# Substitutions in a minibinder against a HIRAN domain-containing protein

The target was a HIRAN domain-containing protein from *Dreissena polymorpha*.

Target sequence: MKKIVIRNKQVVGMHHYGRRALELLSTYHVKLKPNNPYDSMAVAVFDGLRKIGTLKRDCAKAVNEISLNKGKSRYLLRPLEEPIVRNRRTGPQQTCAIAFKIDESDISMVTTTAQMHTCIYIKVMELK

Starting binder, 78 residues: GKSLFEEEDELLAKRLAAKVKRRGTLKAKVSDSIRMEARYLGSGNFKVILRTEKGTFEMELNEEQFKKLVEALAALFD

The two are predicted to dock like this:
């Protein structure tokens, strides 16, 4: 079993859930929704059982494709920066990294897919 | 096993140290049961209070020690 870390992904929509920011020392998780007929590319961000935001649209697409749309893996999210406001209509966005576990049989496909999506950082490391 | 976000948490630790120096204080939630408060004492030293279910722990750390604590806290639930 190996893991992938994807960097430079933005979480948005926290203000819709009464938050201005994700906590920089907290660990969150994401859920893919490949079976959602209205938005199969949506990627929700959770603090425990509570949804607290979503990935920005382009980030959500990249994560779905790099993960091969496998919604059952445990996806961890670590905020890396304070939020910034680029556009008042869209609210704050916050740069994070996402890590997930992959089967060794998927490593080649996942790595190739990540490179094709011009992801800024991908690393594969052993889990012990 | 090591942190899932090893290099990322090193970067985070540097950023948090800089933020505490600039703002004077910082509160951060690690989990529902663990919270950190940090205060800059000057001269590269930090006062840190960890509030946990087992008690409150107070320490004075230099910048290197503070950054190592941040990395450990960030990775605690990986």
């Amino acid at each position: 079993m190996k893991k992938i870390v994807i960097r430079n992904k933005q979480v948005v929509g926290m203000h819709h859930y009464g938050r201005r920011a994700l906590e920089l020392l907290s660990t969150y998780h994401v859920k893919l929704k490949p079976n959602n007929p209205y938005d199969s590319m949506a990627v929700a961000v959770f603090d425990g059982l509570r949804k607290i935001g979503t990935l920005k649209r382009d980030c959500a697409k990249a994560v779905n494709e790099i993960s091969l749309n496998k919604g059952k893996s445990r996806y961890l999210l670590r905020p890396l920066e304070e939020p910034i406001v680029r556009n008042r209509r869209t609210g704050p966005q916050q740069t994070c990294a996402i890590a997930f576990k992959i089967d060794e049989s998927d490593i080649s496909m996942v790595t190739t897919t990540a490179q094709m999506h011009t992801c800024i950082y991908i690393k594969v490391m052993e889990l012990k | 096993g090591k942190s899932l976000f090893e290099e990322e948490d090193e970067l985070l630790a540097k950023r948090l140290a800089a933020k505490v120096k600039r703002r004077g204080t910082l509160k951060a939630k690690v989990s529902d049961s663990i919270r950190m408060e940090a205060r800059y004492l000057g001269s590269g030293n930090f006062k840190v209070i960890l509030r946990t279910e087992k008690g409150t722990f107070e320490m004075e750390l230099n910048e290197e020690q503070f950054k190592k604590l941040v990395e450990a806290l960030a990775a605690l639930f990986d």

All structures and effects described here came from comparing computed models of the interface, and none was measured.

## Trial 1: R15K/A28R

R15K/A28R was a poorer predicted binder than the starting design, which remained the incumbent. In the binder's first helix, R15 had hydrogen-bonded to the backbone of target L80 while lying against target E81 and pairing with its charge. Lysine kept only the salt bridge. On the first strand, R28 still touched target L25 and added a salt bridge to target E82. Losing arginine's broad guanidinium group at 15 may have outweighed that gain, though the substitutions were not separated.

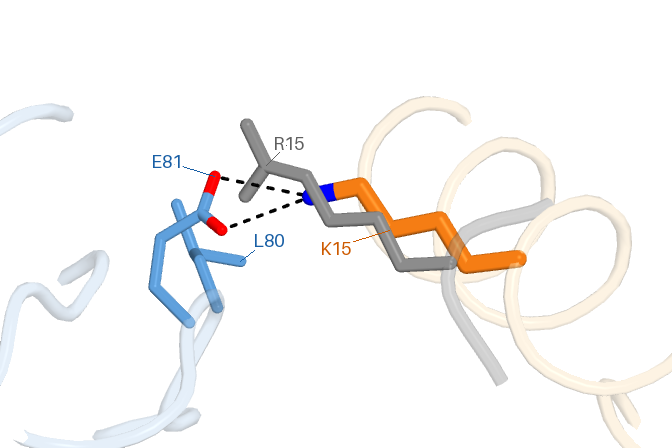
R15K beside target L80 and E81, with the old side chain in gray, the new one in orange and target residues in blue. Dashes in these pictures mark polar contacts in a single prediction; the discussion ignores those that don't recur across predictions.

## Trial 2: K29R/A75G

K29R/A75G was predicted to bind more tightly and became the incumbent. On the binder's first strand, R29 kept lysine's salt bridge to target D47 and added hydrogen bonds with target S26 and E23, although it lay near the like-charged target R19. Position 75, in the second helix, only grazed target R78 as either residue. The added hydrogen bonding was a plausible cause, but the gain belonged to the pair.

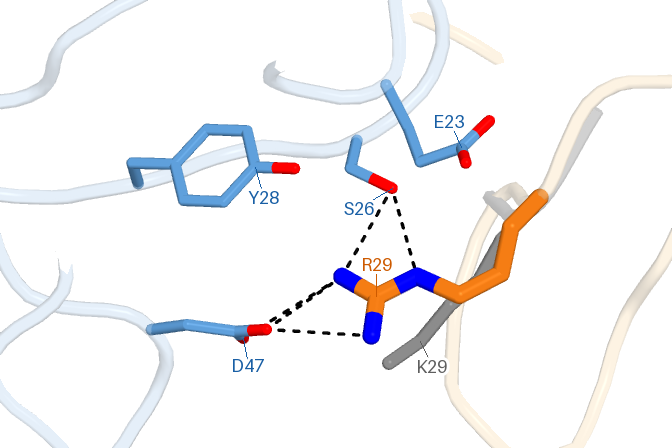
K29R with target E23, S26, Y28 and D47.

## Trial 3: L73V/A74D

L73V/A74D was predicted to bind far more weakly and was discarded. Both sites lay in the binder's second helix, where V73 settled against target L25 and D74 formed salt bridges with target R7 and R78. However, the binder moved on the target. Its L4 lost a backbone hydrogen bond to target K3, and its F5 left target V5. The new charge pairs apparently did not make up for the altered fit.

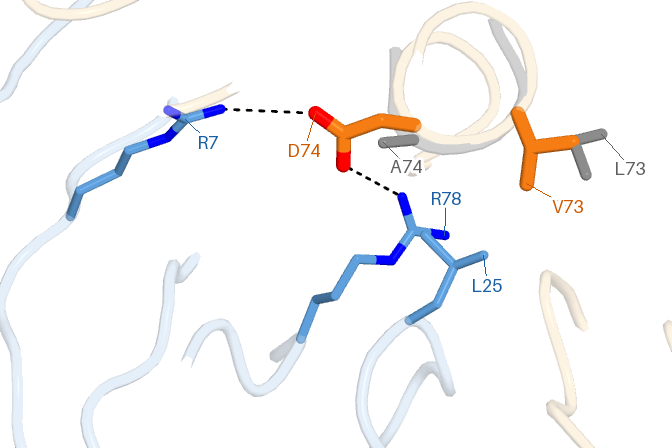
A74D and L73V near target R7, L25 and R78, with the old binder laid onto the new pose.

## Trial 4: F5R/L12F

F5R/L12F left predicted binding about the same, so the incumbent stayed. In the binder's N-terminal loop, F5 had nestled among target V5, L76, L77, R78 and A97 to A99. Arginine abandoned that largely nonpolar patch and lay by the like-charged target K123 as the binder repositioned. Meanwhile, F12 in the first helix spread from target L24 onto L25 and L80, and binder K19 and R23 paired with target E23. These gains may have offset the loss.

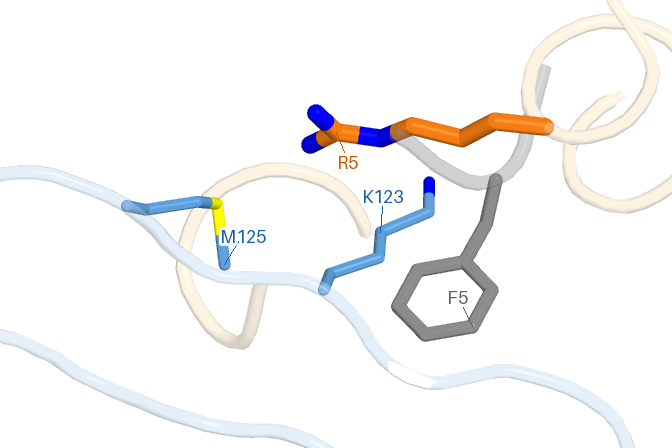
F5R near target K123 and M125, with the old binder laid onto the new pose.

## Trial 5: D9N/L16I

D9N/L16I was a better predicted binder and took over as the incumbent. In the binder's first helix, N9 replaced a salt bridge to target R78 with a neutral hydrogen bond, and I16 rested against target L24 where leucine had met L25. Binder R29 also gained a backbone-to-backbone hydrogen bond with target S26. The branched isoleucine may have seated the helix better, but neither substitution was tested alone.

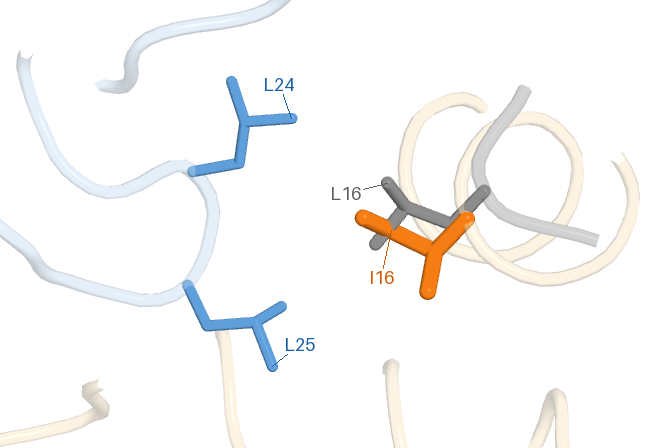
L16I with target L24 and L25.

## Trial 6: K19Y/R29Q

K19Y/R29Q was a much poorer predicted binder and was dropped. Binder K19, in the first helix, had lain against target E82 and formed a salt bridge with it, whereas tyrosine found no lasting partner. Q29 stayed against target E23 but lost the salt bridge to target D47 and part of the hydrogen bonding with target S26. Weakening both neighboring regions at once may explain the size of the drop.

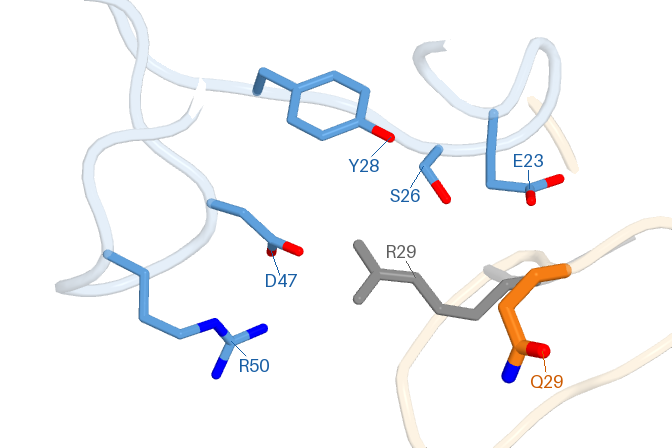
R29Q with target E23, S26, Y28, D47 and R50.

## Trial 7: L12D/A74M

L12D/A74M was predicted to bind far more weakly, leaving the incumbent in place. Binder L12 had covered target L24 and L80, and aspartate gave up both for a salt bridge to target R7. M74 reached target L25 while keeping its backbone hydrogen bond to target R78. The binder was displaced, and its L4 came away from target K3, L76 and A99. Putting a charge where nonpolar side chains had met was a likely cost, although methionine may have contributed.

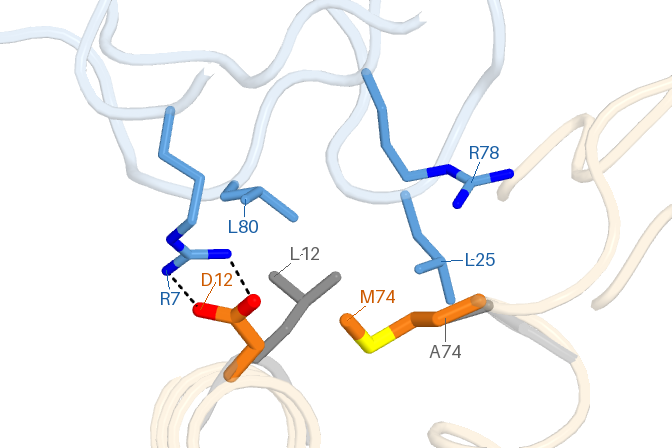
L12D and A74M near target R7, L25, R78 and L80, with the old binder laid onto the new pose.

## Trial 8: K19L/R29F

K19L/R29F was a comparable predicted binder and did not replace the incumbent. Binder L19 lost the salt bridge to target E82 but stayed against that residue. F29 still lay on target E23 and kept a backbone hydrogen bond to target S26, with no salt bridge to target D47. Both charge pairs had also vanished in trial 6, so their loss alone could not explain that drop. Keeping contact with E82 may have mattered more.

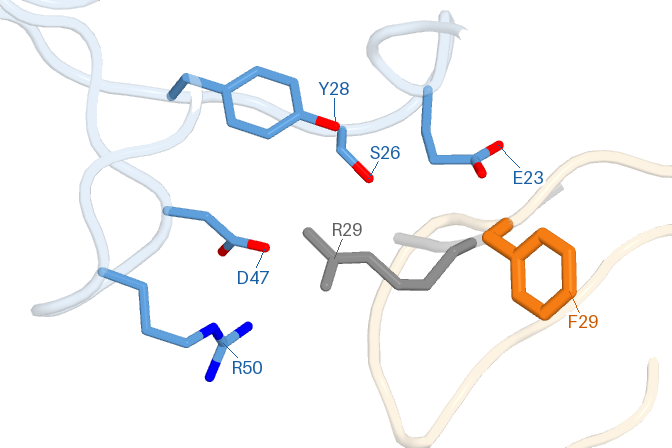
R29F with target E23, S26, Y28, D47 and R50.

## Trial 9: K19I/A74F

K19I/A74F was predicted to bind about as tightly as the incumbent, which was retained. Binder I19 touched target L24 and E82, while F74 traded the backbone hydrogen bond to target R78 for contact with target L80. The binder slid to a new position, pulling its L4 off target K3, L76 and A99, but its R22 gained a salt bridge to target E82. Bulk at 74 was therefore not always costly, perhaps because new contacts could compensate.

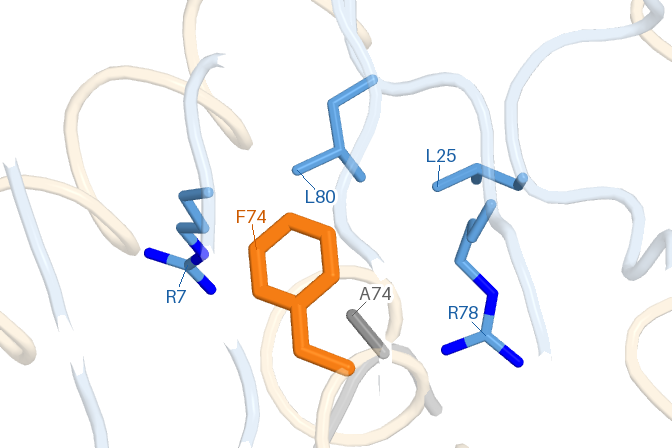
A74F near target R7, L25, R78 and L80, with the old binder laid onto the new pose.

## Trial 10: K19L/D78E

K19L/D78E was predicted to bind more tightly and became the incumbent. Binder L19 again leaned on target E82. At the binder's C-terminus, E78 kept the salt bridge to target R78 but lost aspartate's hydrogen bond to target T27. The longer glutamate may have met the arginine more comfortably, yet the contacts did not explain the gain. K19L had previously appeared only alongside R29F, so its share remained unknown.

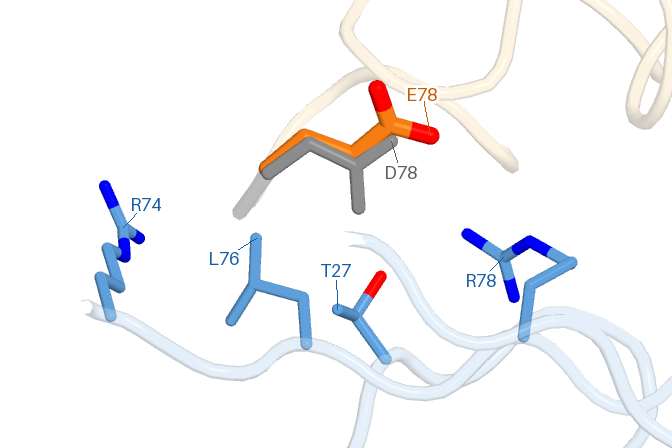
D78E with target T27, R74, L76 and R78.

## Trial 11: R15N/F77L

R15N/F77L was a poorer predicted binder and was not kept. Binder N15 preserved the hydrogen bond to the backbone of target L80 but lost both the salt bridge and the close contact with target E81. In the binder's C-terminal loop, F77 had only brushed target T27, and leucine made no persistent contact. Together with trial 1, this suggested that position 15 benefited from arginine's ability to engage L80 and E81 at once.

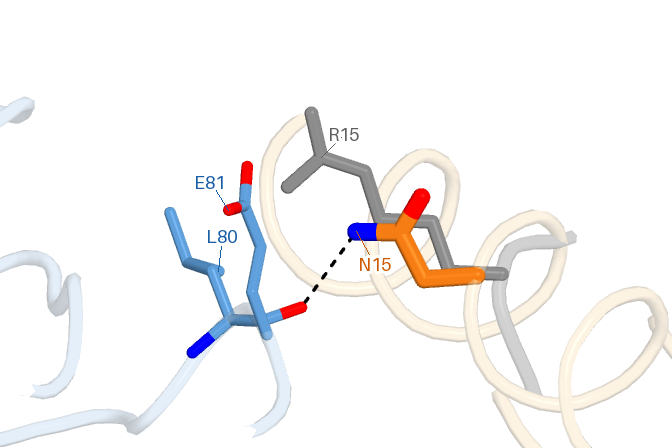
R15N with target L80 and E81.

## Trial 12: E8L/L11Q

E8L/L11Q was predicted to bind more weakly, and the incumbent stood. Early in the binder's first helix, E8 had touched target V5 and formed salt bridges with target R7 and K123. Leucine lay against target R7 and Y121 but could pair with neither charge. Q11 lost a marginal contact with target R7. The binder resettled, with its L4 and F5 leaving target L76 for Y121, consistent with E8 having helped to position this end.

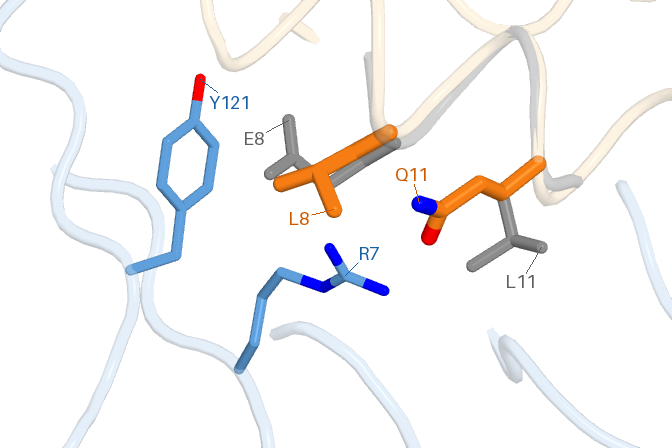
E8L and L11Q near target R7 and Y121, with the old binder laid onto the new pose.

## Trial 13: V30F/L73M

V30F/L73M was a poorer predicted binder and was set aside. On the binder's first strand, F30 met target L25 as valine had, while M73 lost leucine's glancing contact with it. Binder M36, on the second strand, also came off target L25, and binder E8 lost its salt bridge to target K123. The larger ring may have crowded the nonpolar cluster around L25, though the effect of M73 could not be separated.

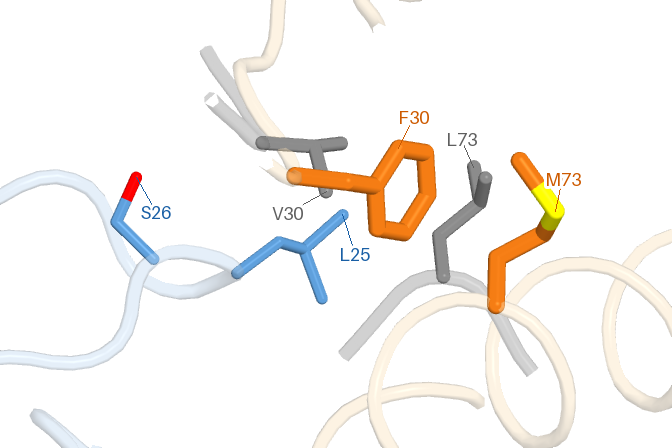
V30F and L73M with target L25 and S26.

## Trial 14: E7D/R23Q

E7D/R23Q made no appreciable difference to predicted binding, and the incumbent stayed. At the start of the binder's first helix, D7 kept the salt bridge to target K123 but lost the hydrogen bond to target Y121. At the helix's far end, Q23 gave up arginine's salt bridge to target E82. Both lost interactions seemed dispensable, possibly because water competes well for polar groups at an interface's edge.

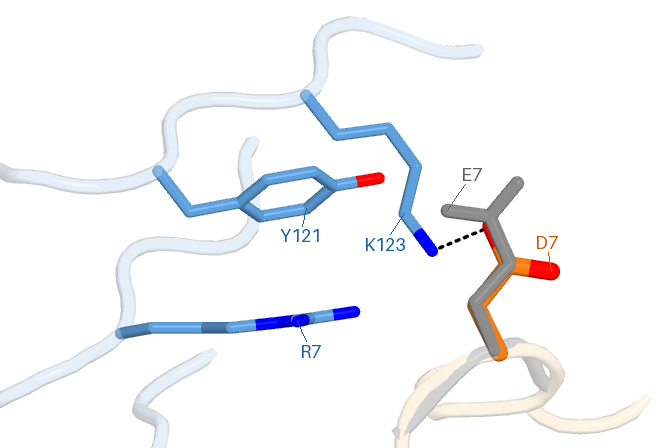
E7D with target R7, Y121 and K123.

## Trial 15: E6F/E8D

E6F/E8D was predicted to bind more weakly and was not carried forward. In the binder's first helix, F6 lay against target K123, which glutamate had only skimmed. The shorter D8 kept the salt bridge to target R7 but no longer reached target K123 or V5. The binder shifted, with its L4 leaving target K3 and L76. Alongside trial 12, this suggested that position 8 benefited from glutamate's length as well as its charge.

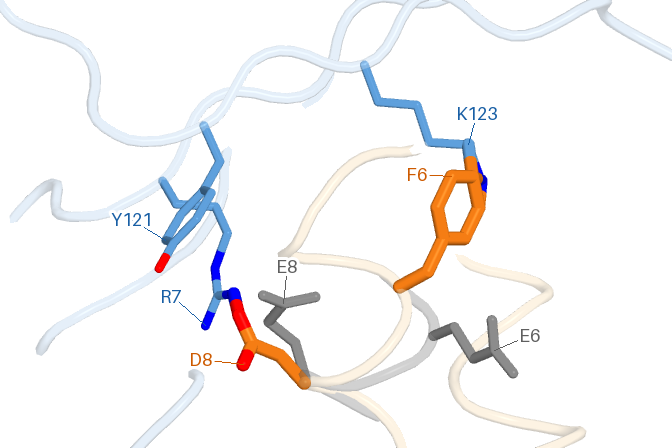
E8D and E6F near target R7, Y121 and K123, with the old binder laid onto the new pose.

## Trial 16: R29K/K54E

R29K/K54E was an essentially equivalent predicted binder, so the incumbent was retained. Binder K29 kept the backbone hydrogen bonds with target E23 and S26 but lost the side-chain bond to S26 and the salt bridge to target D47. Binder position 54, in a loop, stayed clear of the target. This again suggested that the D47 pairing was optional, and it cautioned against crediting arginine alone for trial 2.

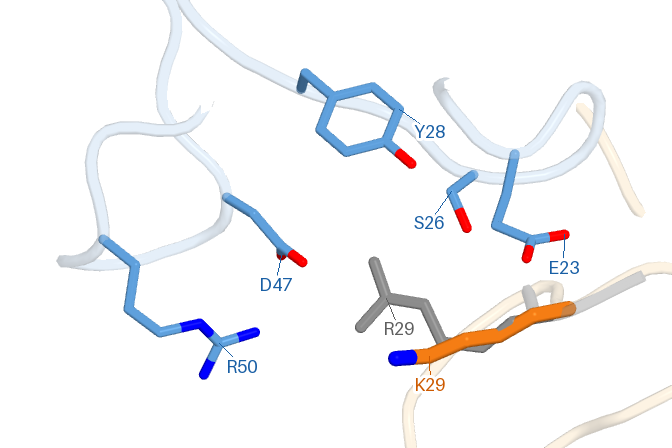
R29K with target E23, S26, Y28, D47 and R50.

## The final design

The best design came from trial 10 and carried D9N/L16I/K19L/K29R/A75G/D78E. It was predicted to bind far more tightly than the starting design, and its interface was modelled with confidence.

Final sequence: GKSLFEEENELLAKRIAALVKRRGTLKARVSDSIRMEARYLGSGNFKVILRTEKGTFEMELNEEQFKKLVEALAGLFE

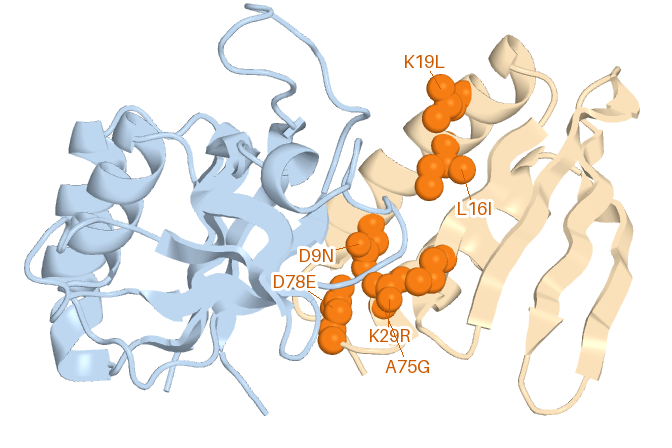
The final complex, with the target in pale blue, the binder in pale orange and side chains that differ from the start as orange spheres.

## What this target wants from a binder

Because every trial paired substitutions, these preferences are inferences. The predictions favored nonpolar cover for target L24, L25 and L80, supplied by binder L12, I16, A28, V30 and M36. Binder L4 and F5 covered the patch around target L76, although F5 could be replaced without net loss when L12F accompanied it.

Among the binder's polar residues, the predictions favored glutamate at 8, reaching target R7 and K123, and arginine at 15, engaging target L80 and E81. Target R78 was well served by binder N9, E78 and the backbone of A74. Binder position 19 did well with an aliphatic side chain against target E82. At binder position 29, contact with target E23 and backbone bonding to target S26 persisted across different side chains, and a positive charge appeared optional.

The predictions disfavored designs that shortened or neutralized binder E8, replaced R15, or put aspartate at 12, tyrosine at 19 or phenylalanine at 30. Larger residues at binder position 74 always came with a displaced binder and never with a gain. Additional salt bridges did not rescue designs that had lost a good fit elsewhere.